Nanobody replacements against a DUF3168 domain-containing protein from Ahrensia

Target sequence: MSAGALQKALFDLLSQDPALTGLLGDERVHDAVPKNRKFPFLVIGDLTANDWSTSDYLGQAFIVTLRVWSSAQGRKEIYDICQRVRTLMKSDIQLPNGSQSHLVMTWPVSERFEREIAARSMRATLRFRILLEPKN

Starting nanobody (the binder), numbered sequentially like the target: EVQLVESGGGLVQPGGSLRLSCVGSGRIFSNFPMGWYRQAPGQEPEFLARIKQGGRTYYADSVKGRFTISRDLAKSTVYLQMDYLKPEDTAVYYCNAIVFEERKPAWGQGTQVTVSS

Structure prediction before any mutation:
């Protein structure tokens, strides 16, 4: 239930930001790696949900994986894209209207950069922990 | 370790106002979401208000328009202003802080609010 709302909120946040769209050159935010890979692009990967509740608190945590691919010479493009992504992920992210939860906190977990030799590209993997709690 | 202390509870007549305070100690105050809950005897805890890391606030429908959460970061204090109090607002009021590294919220000990004619 909350995963769908979070997925939509992240997609809207990332696909609609003018600065990120400018760095990607187009609205290249996807839910899966596209068959026709036009670089650079960003994929919203797995959302892994975990219960974050006690007897006195109801909450749900997610680990969210975001991946960015770049074919540019050097690393400036992918670093600039990732920096903008980190900034957006720290912003006050709004879940869709009618959601039963609201986003309480986003915490960065890791960043990893890897070269994909066969595709002549570099991939960044960013992971965030996100806590949601019920509105009521 | 994070410790929270509520104060400002008491007896008030219906229609009255109270301001609750939650003072924190430890390393919590510029970056952690803070919130207010209440619990009446024999009932589950009820969410009232949250102030998030960026200052945005959320309110439960039952108190929207009557209660206001705010924060003074210099004093490490979160407030709950409660207006137009009703007998059904009678409860123990708790604040909490979301400290994600601790895998659970930090809670205060609570302050009693009693609204009676």
């Amino acid at each position: 239930m909350s995963a769908g709302a979070l997925q939509k909120a992240l997609f809207d946040l990332l696909s609609q930001d003018p600065a990120l769209t400018g760095l990607l050159g187009d609205e290249r935010v996807h839910d899966a790696v596209p068959k026709n890979r036009k670089f650079p692009f960003l994929v919203i990967g797995d959302l892994t949900a975990n219960d974050w509740s006690t007897s006195d608190y109801l909450g749900q945590a997610f680990i969210v994986t975001l991946r960015v691919w770049s074919s540019a010479q050097g690393r400036k493009e992918i670093y600039d894209i990732c920096q903008r992504v980190r900034t957006l992920m720290k912003s006050d992210i709004q879940l869709p209207n009618g959601s039963q939860s609201h986003l309480v906190m986003t915490w960065p977990v890791s960043e990893r950069f890897e070269r994909e030799i066969a595709a002549r590209s570099m991939r960044a993997t960013l992971r965030f922990r996100i806590l949601l709690e019920p509105k009521n | 370790e994070v410790q929270l202390v509520e104060s400002g509870g008491g007896l008030v007549q219906p229609g009255g106002s109270l301001r609750l305070s939650c003072v924190g100690s430890g390393r919590i105050f510029s970056n952690f979401p803070m919130g207010w809950y209440r619990q009446a005897p024999g009932q589950e805890p009820e969410f009232l208000a949250r102030i998030k890391q960026g200052g945005r606030t959320y309110y439960a429908d039952s108190v929207k328009g009557r209660f206001t959460i705010s924060r003074d970061l210099a004093k490490s204090t979160v407030y709950l202003q409660m207006d137009y109090l009703k007998p059904e607002d009678t409860a123990v009021y708790y604040c909490n802080a979301i400290v994600f590294e601790e895998r659970k919220p930090a809670w205060g000990q609570g302050t009693q609010v009693t609204v009676s004619s």

All structures and outcomes here come from computer prediction, with nothing measured in a lab.

The mutant carrying Phe100 to Ile and Arg103 to His is predicted to be affinity-preserving. In the binder's CDR3, Phe100 only grazes target Arg129, whereas Ile packs against it and target Trp52 and Trp107. Binder residue 103 just brushes target Trp52 either way. The extra packing brings no clear benefit, and the starting design remains the incumbent.

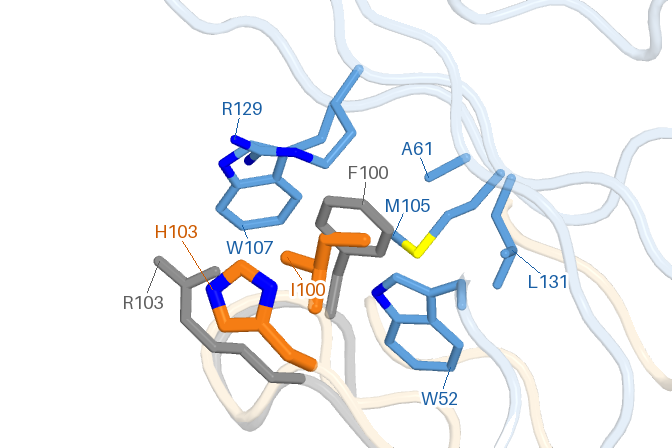
Phe100 to Ile and Arg103 to His, with old side chains gray, new ones orange, and target residues including Trp52, Trp107 and Arg129 blue. Only one of the repeated predictions is pictured each time, with dashes for its possible hydrogen bonds; a bond that most other predictions lack is treated as absent in the text.

Assuming the binder acquires Pro33 to Trp and Arg103 to Phe, the complex is expected to be far less stable. Pro33, in CDR1, rests on target strand residues Val104 and Met105, where a bulky indole may not fit. The mutant cannot be placed reliably, so this remains an inference, and both replacements are dropped.

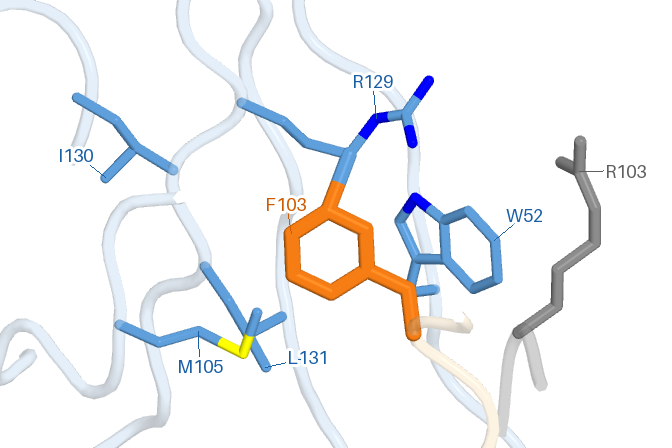
Arg103 to Phe, with target Trp52, Arg129 and Leu131.

Replacing Phe100 with Pro and Arg103 with Gly raises predicted affinity. Pro100 packs against target Met105 and Trp107, while Gly103 stays at the fringe of target Trp52. In the binder's framework, Tyr37 and Phe47 gain contact with target Glu133, and Phe47 also with His102. A rigid proline and a flexible glycine may together help CDR3 settle. This mutant becomes the incumbent.

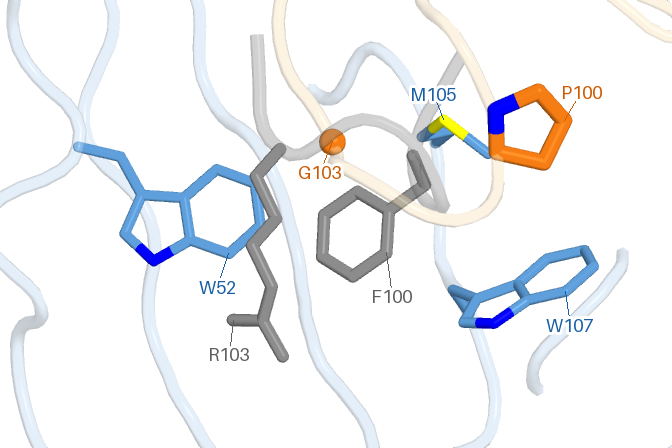
Phe100 to Pro and Arg103 to Gly near target Trp52, Met105 and Trp107, with the old binder laid onto the new pose.

Judged against the incumbent, Pro33 to Asp with Arg50 to Leu confers greatly diminished predicted binding. No dependable pose emerges. Asp would bring charge to the nonpolar target pair Val104 and Met105, and Leu cannot form the salt bridge that CDR2's Arg50 makes with target Glu133. Either could explain the loss, and neither is kept.

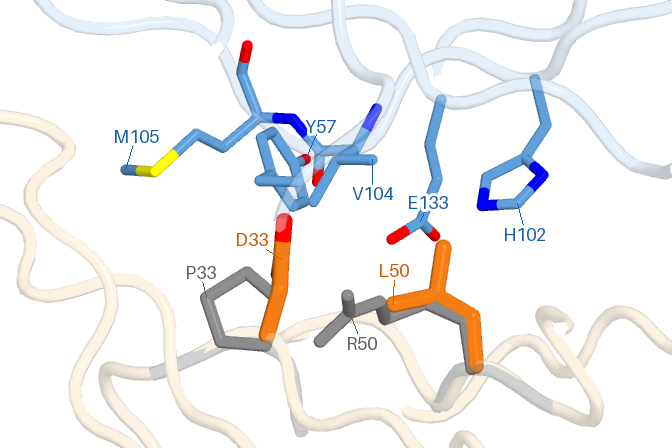
Pro33 to Asp and Arg50 to Leu, laid onto the earlier pose near target His102, Val104, Met105 and Glu133.

In terms of predicted binding, Arg50 to Thr with Pro105 to Gly makes the binder far inferior to the incumbent, which stays. The pose is again uncertain. Thr is uncharged and probably too short to stand in for Arg50 at target Glu133 and His102, while Gly removes the CDR3 ring that lies against target Tyr57.

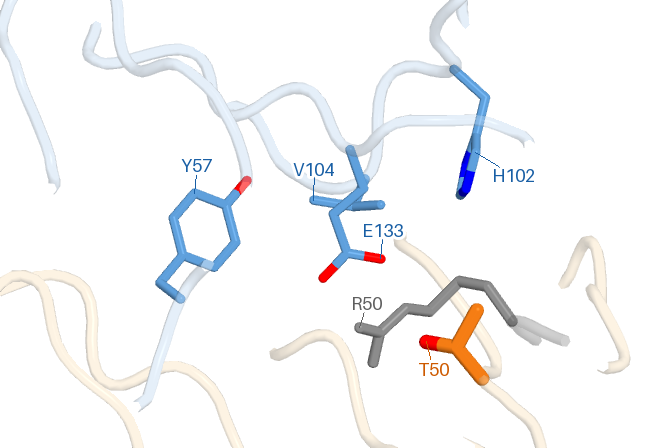
Arg50 to Thr, with target Tyr57, His102 and Glu133.

When Lys52 to Leu and Tyr58 to Arg are modeled in CDR2, the complex is destabilized. Lys52 bridges to target Asp92 and hydrogen-bonds to the backbone of target Ile93 and Leu103, whereas Leu packs on target Val104. Arg58 keeps the tyrosine's contact with target His102 and pairs with Asp92, but framework contacts with target Glu133 and Lys135 disappear. The new salt bridge apparently does not compensate, and the incumbent stands.

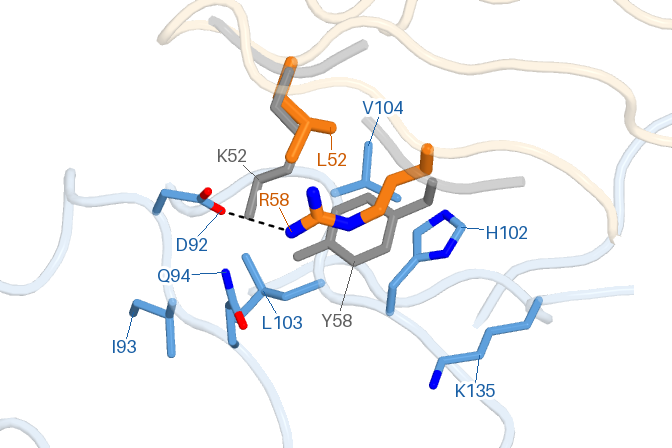
Lys52 to Leu and Tyr58 to Arg, with target Asp92, Ile93, His102, Leu103 and Val104.

The mutant with Arg50 to Tyr and Arg56 to His is predicted to be strongly affinity-lowering, and is set aside. It has no trustworthy pose. In the incumbent, these CDR2 arginines pair with target Glu133 and Asp92 respectively, and Arg56 also hydrogen-bonds to target Gln94. Tyr and a mostly neutral His would be poor partners for the two acids.

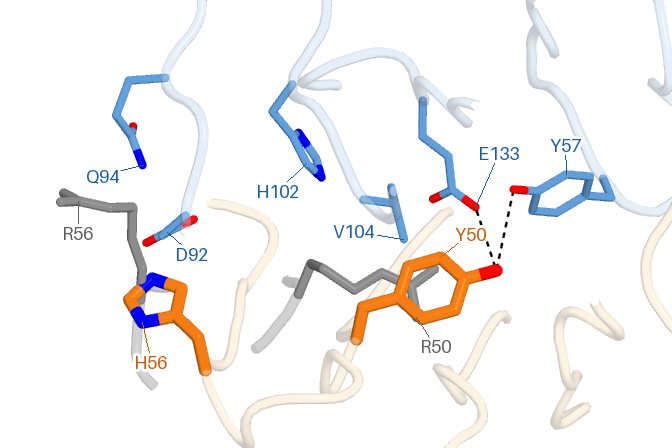
Arg50 to Tyr and Arg56 to His, with target Asp92, Gln94, His102 and Glu133.

Should the binder acquire Tyr58 to Asp and Pro105 to Leu, the modeled complex is much less stable. Asp58 still touches target His102, but replaces an aromatic ring with negative charge near an already acidic surface. Leu105 loses the proline's hold on target Tyr57, and binder Arg56 lets go of target Gln94. New packing on target Leu58 and Val104 seems insufficient, so the incumbent is unchanged.

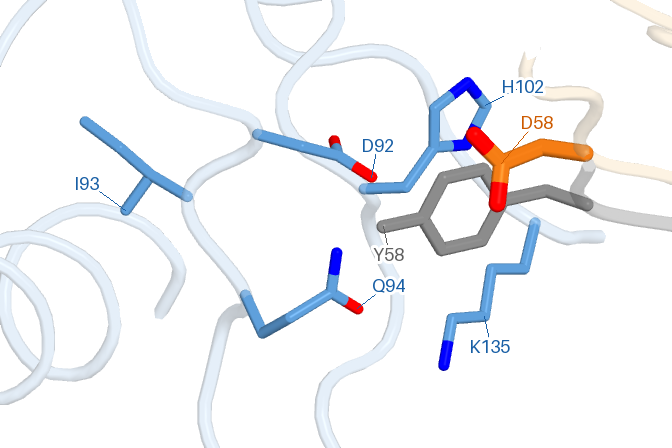
Tyr58 to Asp, with target Asp92, Gln94, His102 and Lys135.

Changing Ile98 to Leu and Pro105 to Leu lowers predicted affinity. Ile98, in CDR3, touches target Tyr57, Val104, Met105 and Leu131, while Leu keeps only Val104 and Leu131. Leu105 does reach target Tyr57 this time. The result suggests that side-chain shape matters on this hydrophobic patch, and neither leucine is adopted.

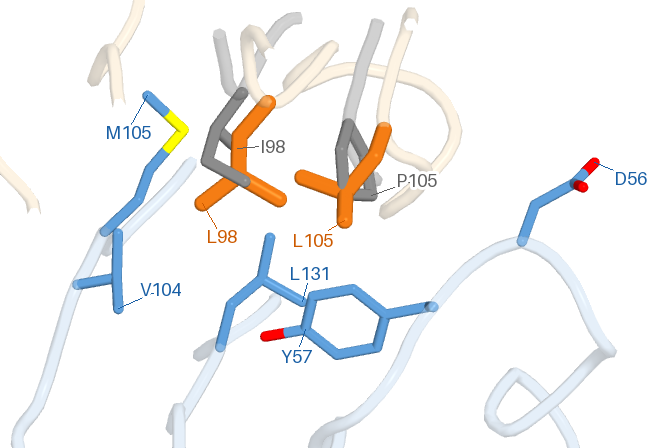
Ile98 to Leu and Pro105 to Leu, with target Tyr57, Val104, Met105 and Leu131.

Compared with the incumbent, Gln53 to Arg with Gly54 to Ser confers improved predicted binding. Neither original CDR2 residue has a lasting target contact. Ser54 now hydrogen-bonds to target Asp92, and Arg53 lightly touches target Met105. A small hydroxyl suits that loop carboxylate, though the credit cannot be divided between the replacements. Both pass into the new incumbent.

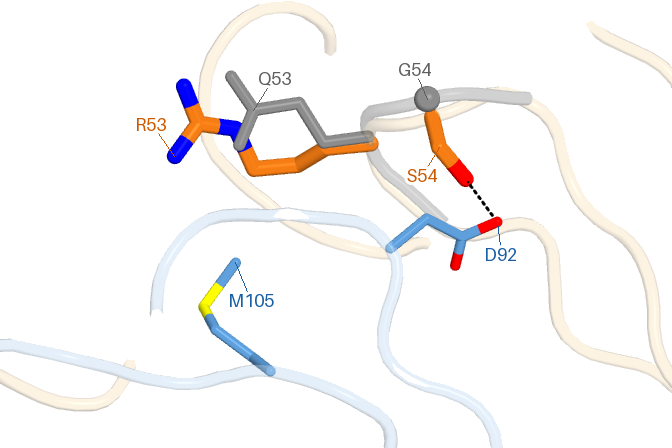
Gln53 to Arg and Gly54 to Ser, with target Asp92 and Met105.

For binding the target, Ile98 to Met with Pro100 to Ala is predicted to leave the binder far behind the incumbent. Met98 keeps target Tyr57 and Val104 but loses Trp52 and Leu131. Ala100 gives up target Met105, though it retains target Trp107 and adds a backbone hydrogen bond to it. Binder Tyr37 and Trp107 also leave target Tyr57, suggesting that more flexible residues let the interface slip. Both replacements are discarded.

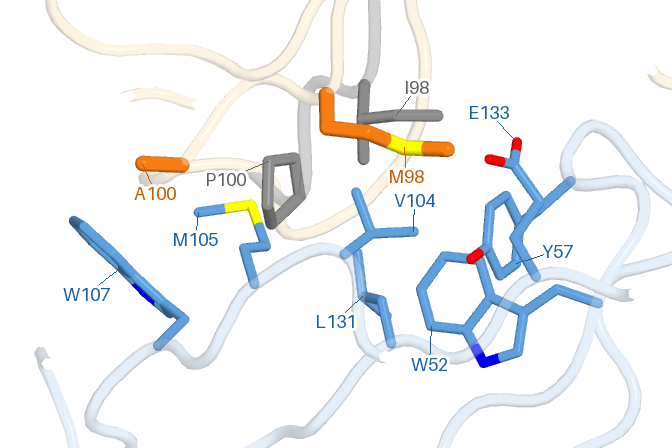
Ile98 to Met and Pro100 to Ala, with target Trp52, Tyr57, Met105, Trp107 and Leu131.

When Tyr58 to Lys and Pro100 to Ile are modeled, the complex is greatly destabilized. Lys58 still meets target His102, and Ile100 still meets target Met105 and Trp107. Binder Lys52 loses its hydrogen bond to the target's Ile93 backbone, but the contacts hardly explain so large a drop. The incumbent is retained.

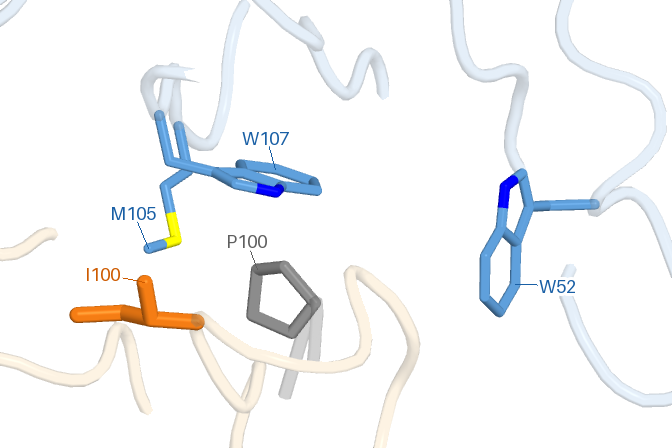
Pro100 to Ile, with target Trp52, Met105 and Trp107.

The mutant combining Lys52 to Leu and Lys104 to Arg is predicted to be affinity-enhancing. Leu52 again trades the lysine's salt bridge and backbone hydrogen bonds for nonpolar packing on target Val104. Binder residue 104, in CDR3, only skims target Trp52 and Thr54 either way. Some other contacts with target Glu133 and Gln94 lapse, so the gain is not fully explained. It does suggest that Arg58 was the liability in the earlier Leu52 mutant. This mutant takes over as the incumbent.

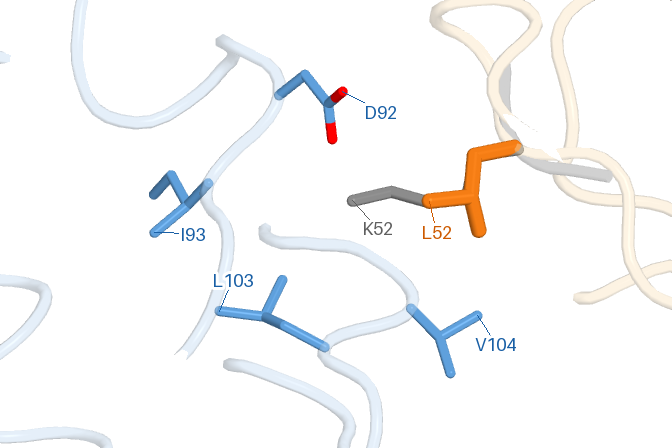
Lys52 to Leu, with target Asp92, Ile93, Leu103 and Val104.

If the binder takes on Tyr58 to Arg and Gly103 to Met, the complex is expected to be far less stable. Tyr58 by now packs on target His102 and Glu133 and hydrogen-bonds to the latter, while Arg keeps only His102. Met103, like Gly, scarcely reaches target Trp52. Losing the tyrosine is the likelier cause, and the incumbent holds.

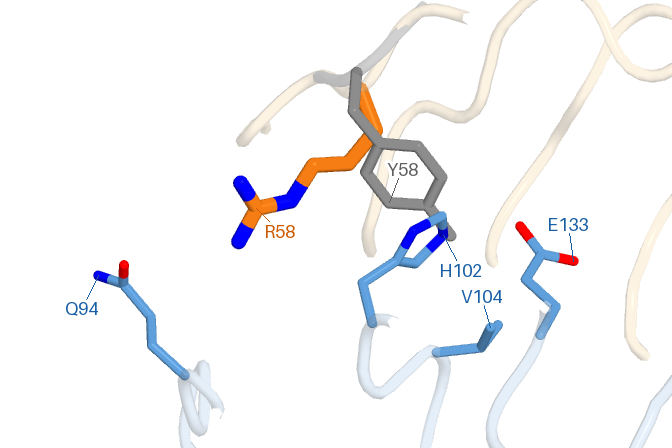
Tyr58 to Arg, with target Gln94, His102 and Glu133.

Swapping Arg56 for Lys and Arg104 for His lowers predicted affinity. Lys56 touches target Asp92 and hydrogen-bonds to target Gln94, but lacks the arginine's salt bridge, while His104 remains peripheral. Binder Ser54 also leaves Asp92, and binder Tyr58 leaves target Glu133. Positive charge alone may not substitute for arginine's broad guanidinium group, and neither replacement is kept.

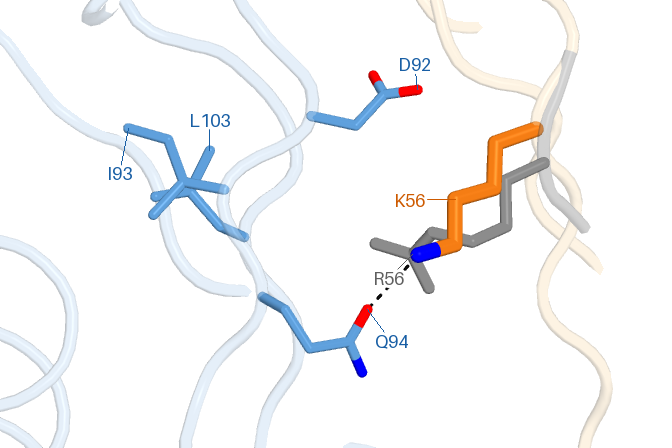
Arg56 to Lys, with target Asp92, Ile93 and Gln94.

The best design overall carries Leu52, Arg53, Ser54, Pro100, Gly103 and Arg104. It has a confidently modeled interface and is predicted to bind far better than the starting nanobody.

Final sequence: EVQLVESGGGLVQPGGSLRLSCVGSGRIFSNFPMGWYRQAPGQEPEFLARILRSGRTYYADSVKGRFTISRDLAKSTVYLQMDYLKPEDTAVYYCNAIVPEEGRPAWGQGTQVTVSS

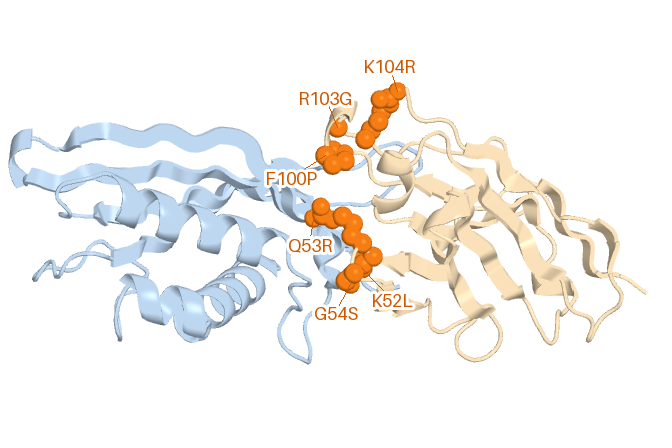
The final complex, with the target pale blue, the binder pale orange and side chains that differ from the start as orange spheres.

On the target's hydrophobic surface, the predictions favor compact, nonpolar binder residues: Pro33 on Val104 and Met105, Ile98 on Trp52, Tyr57 and Leu131, Pro100 on Met105 and Trp107, and Pro105 on Trp52 and Tyr57. Binder Leu52 also suits target Val104, and framework Tyr37 adds packing on target Tyr57.

At the target's acids, they favor binder Arg50 and Tyr58 against Glu133, and binder Arg56 with a small Ser54 against Asp92. Binder Arg53 ends up packing on target Met105 and hydrogen-bonding to the backbone of target Thr106. Binder positions 103 and 104 make little direct contact.

The replacements to avoid are those that put bulk or charge at binder position 33, remove Arg50 or Arg56, exchange Tyr58 for a charged residue, or disturb Ile98, Pro100 or Pro105. Since every mutant changes two residues, these preferences are inferred from pairs.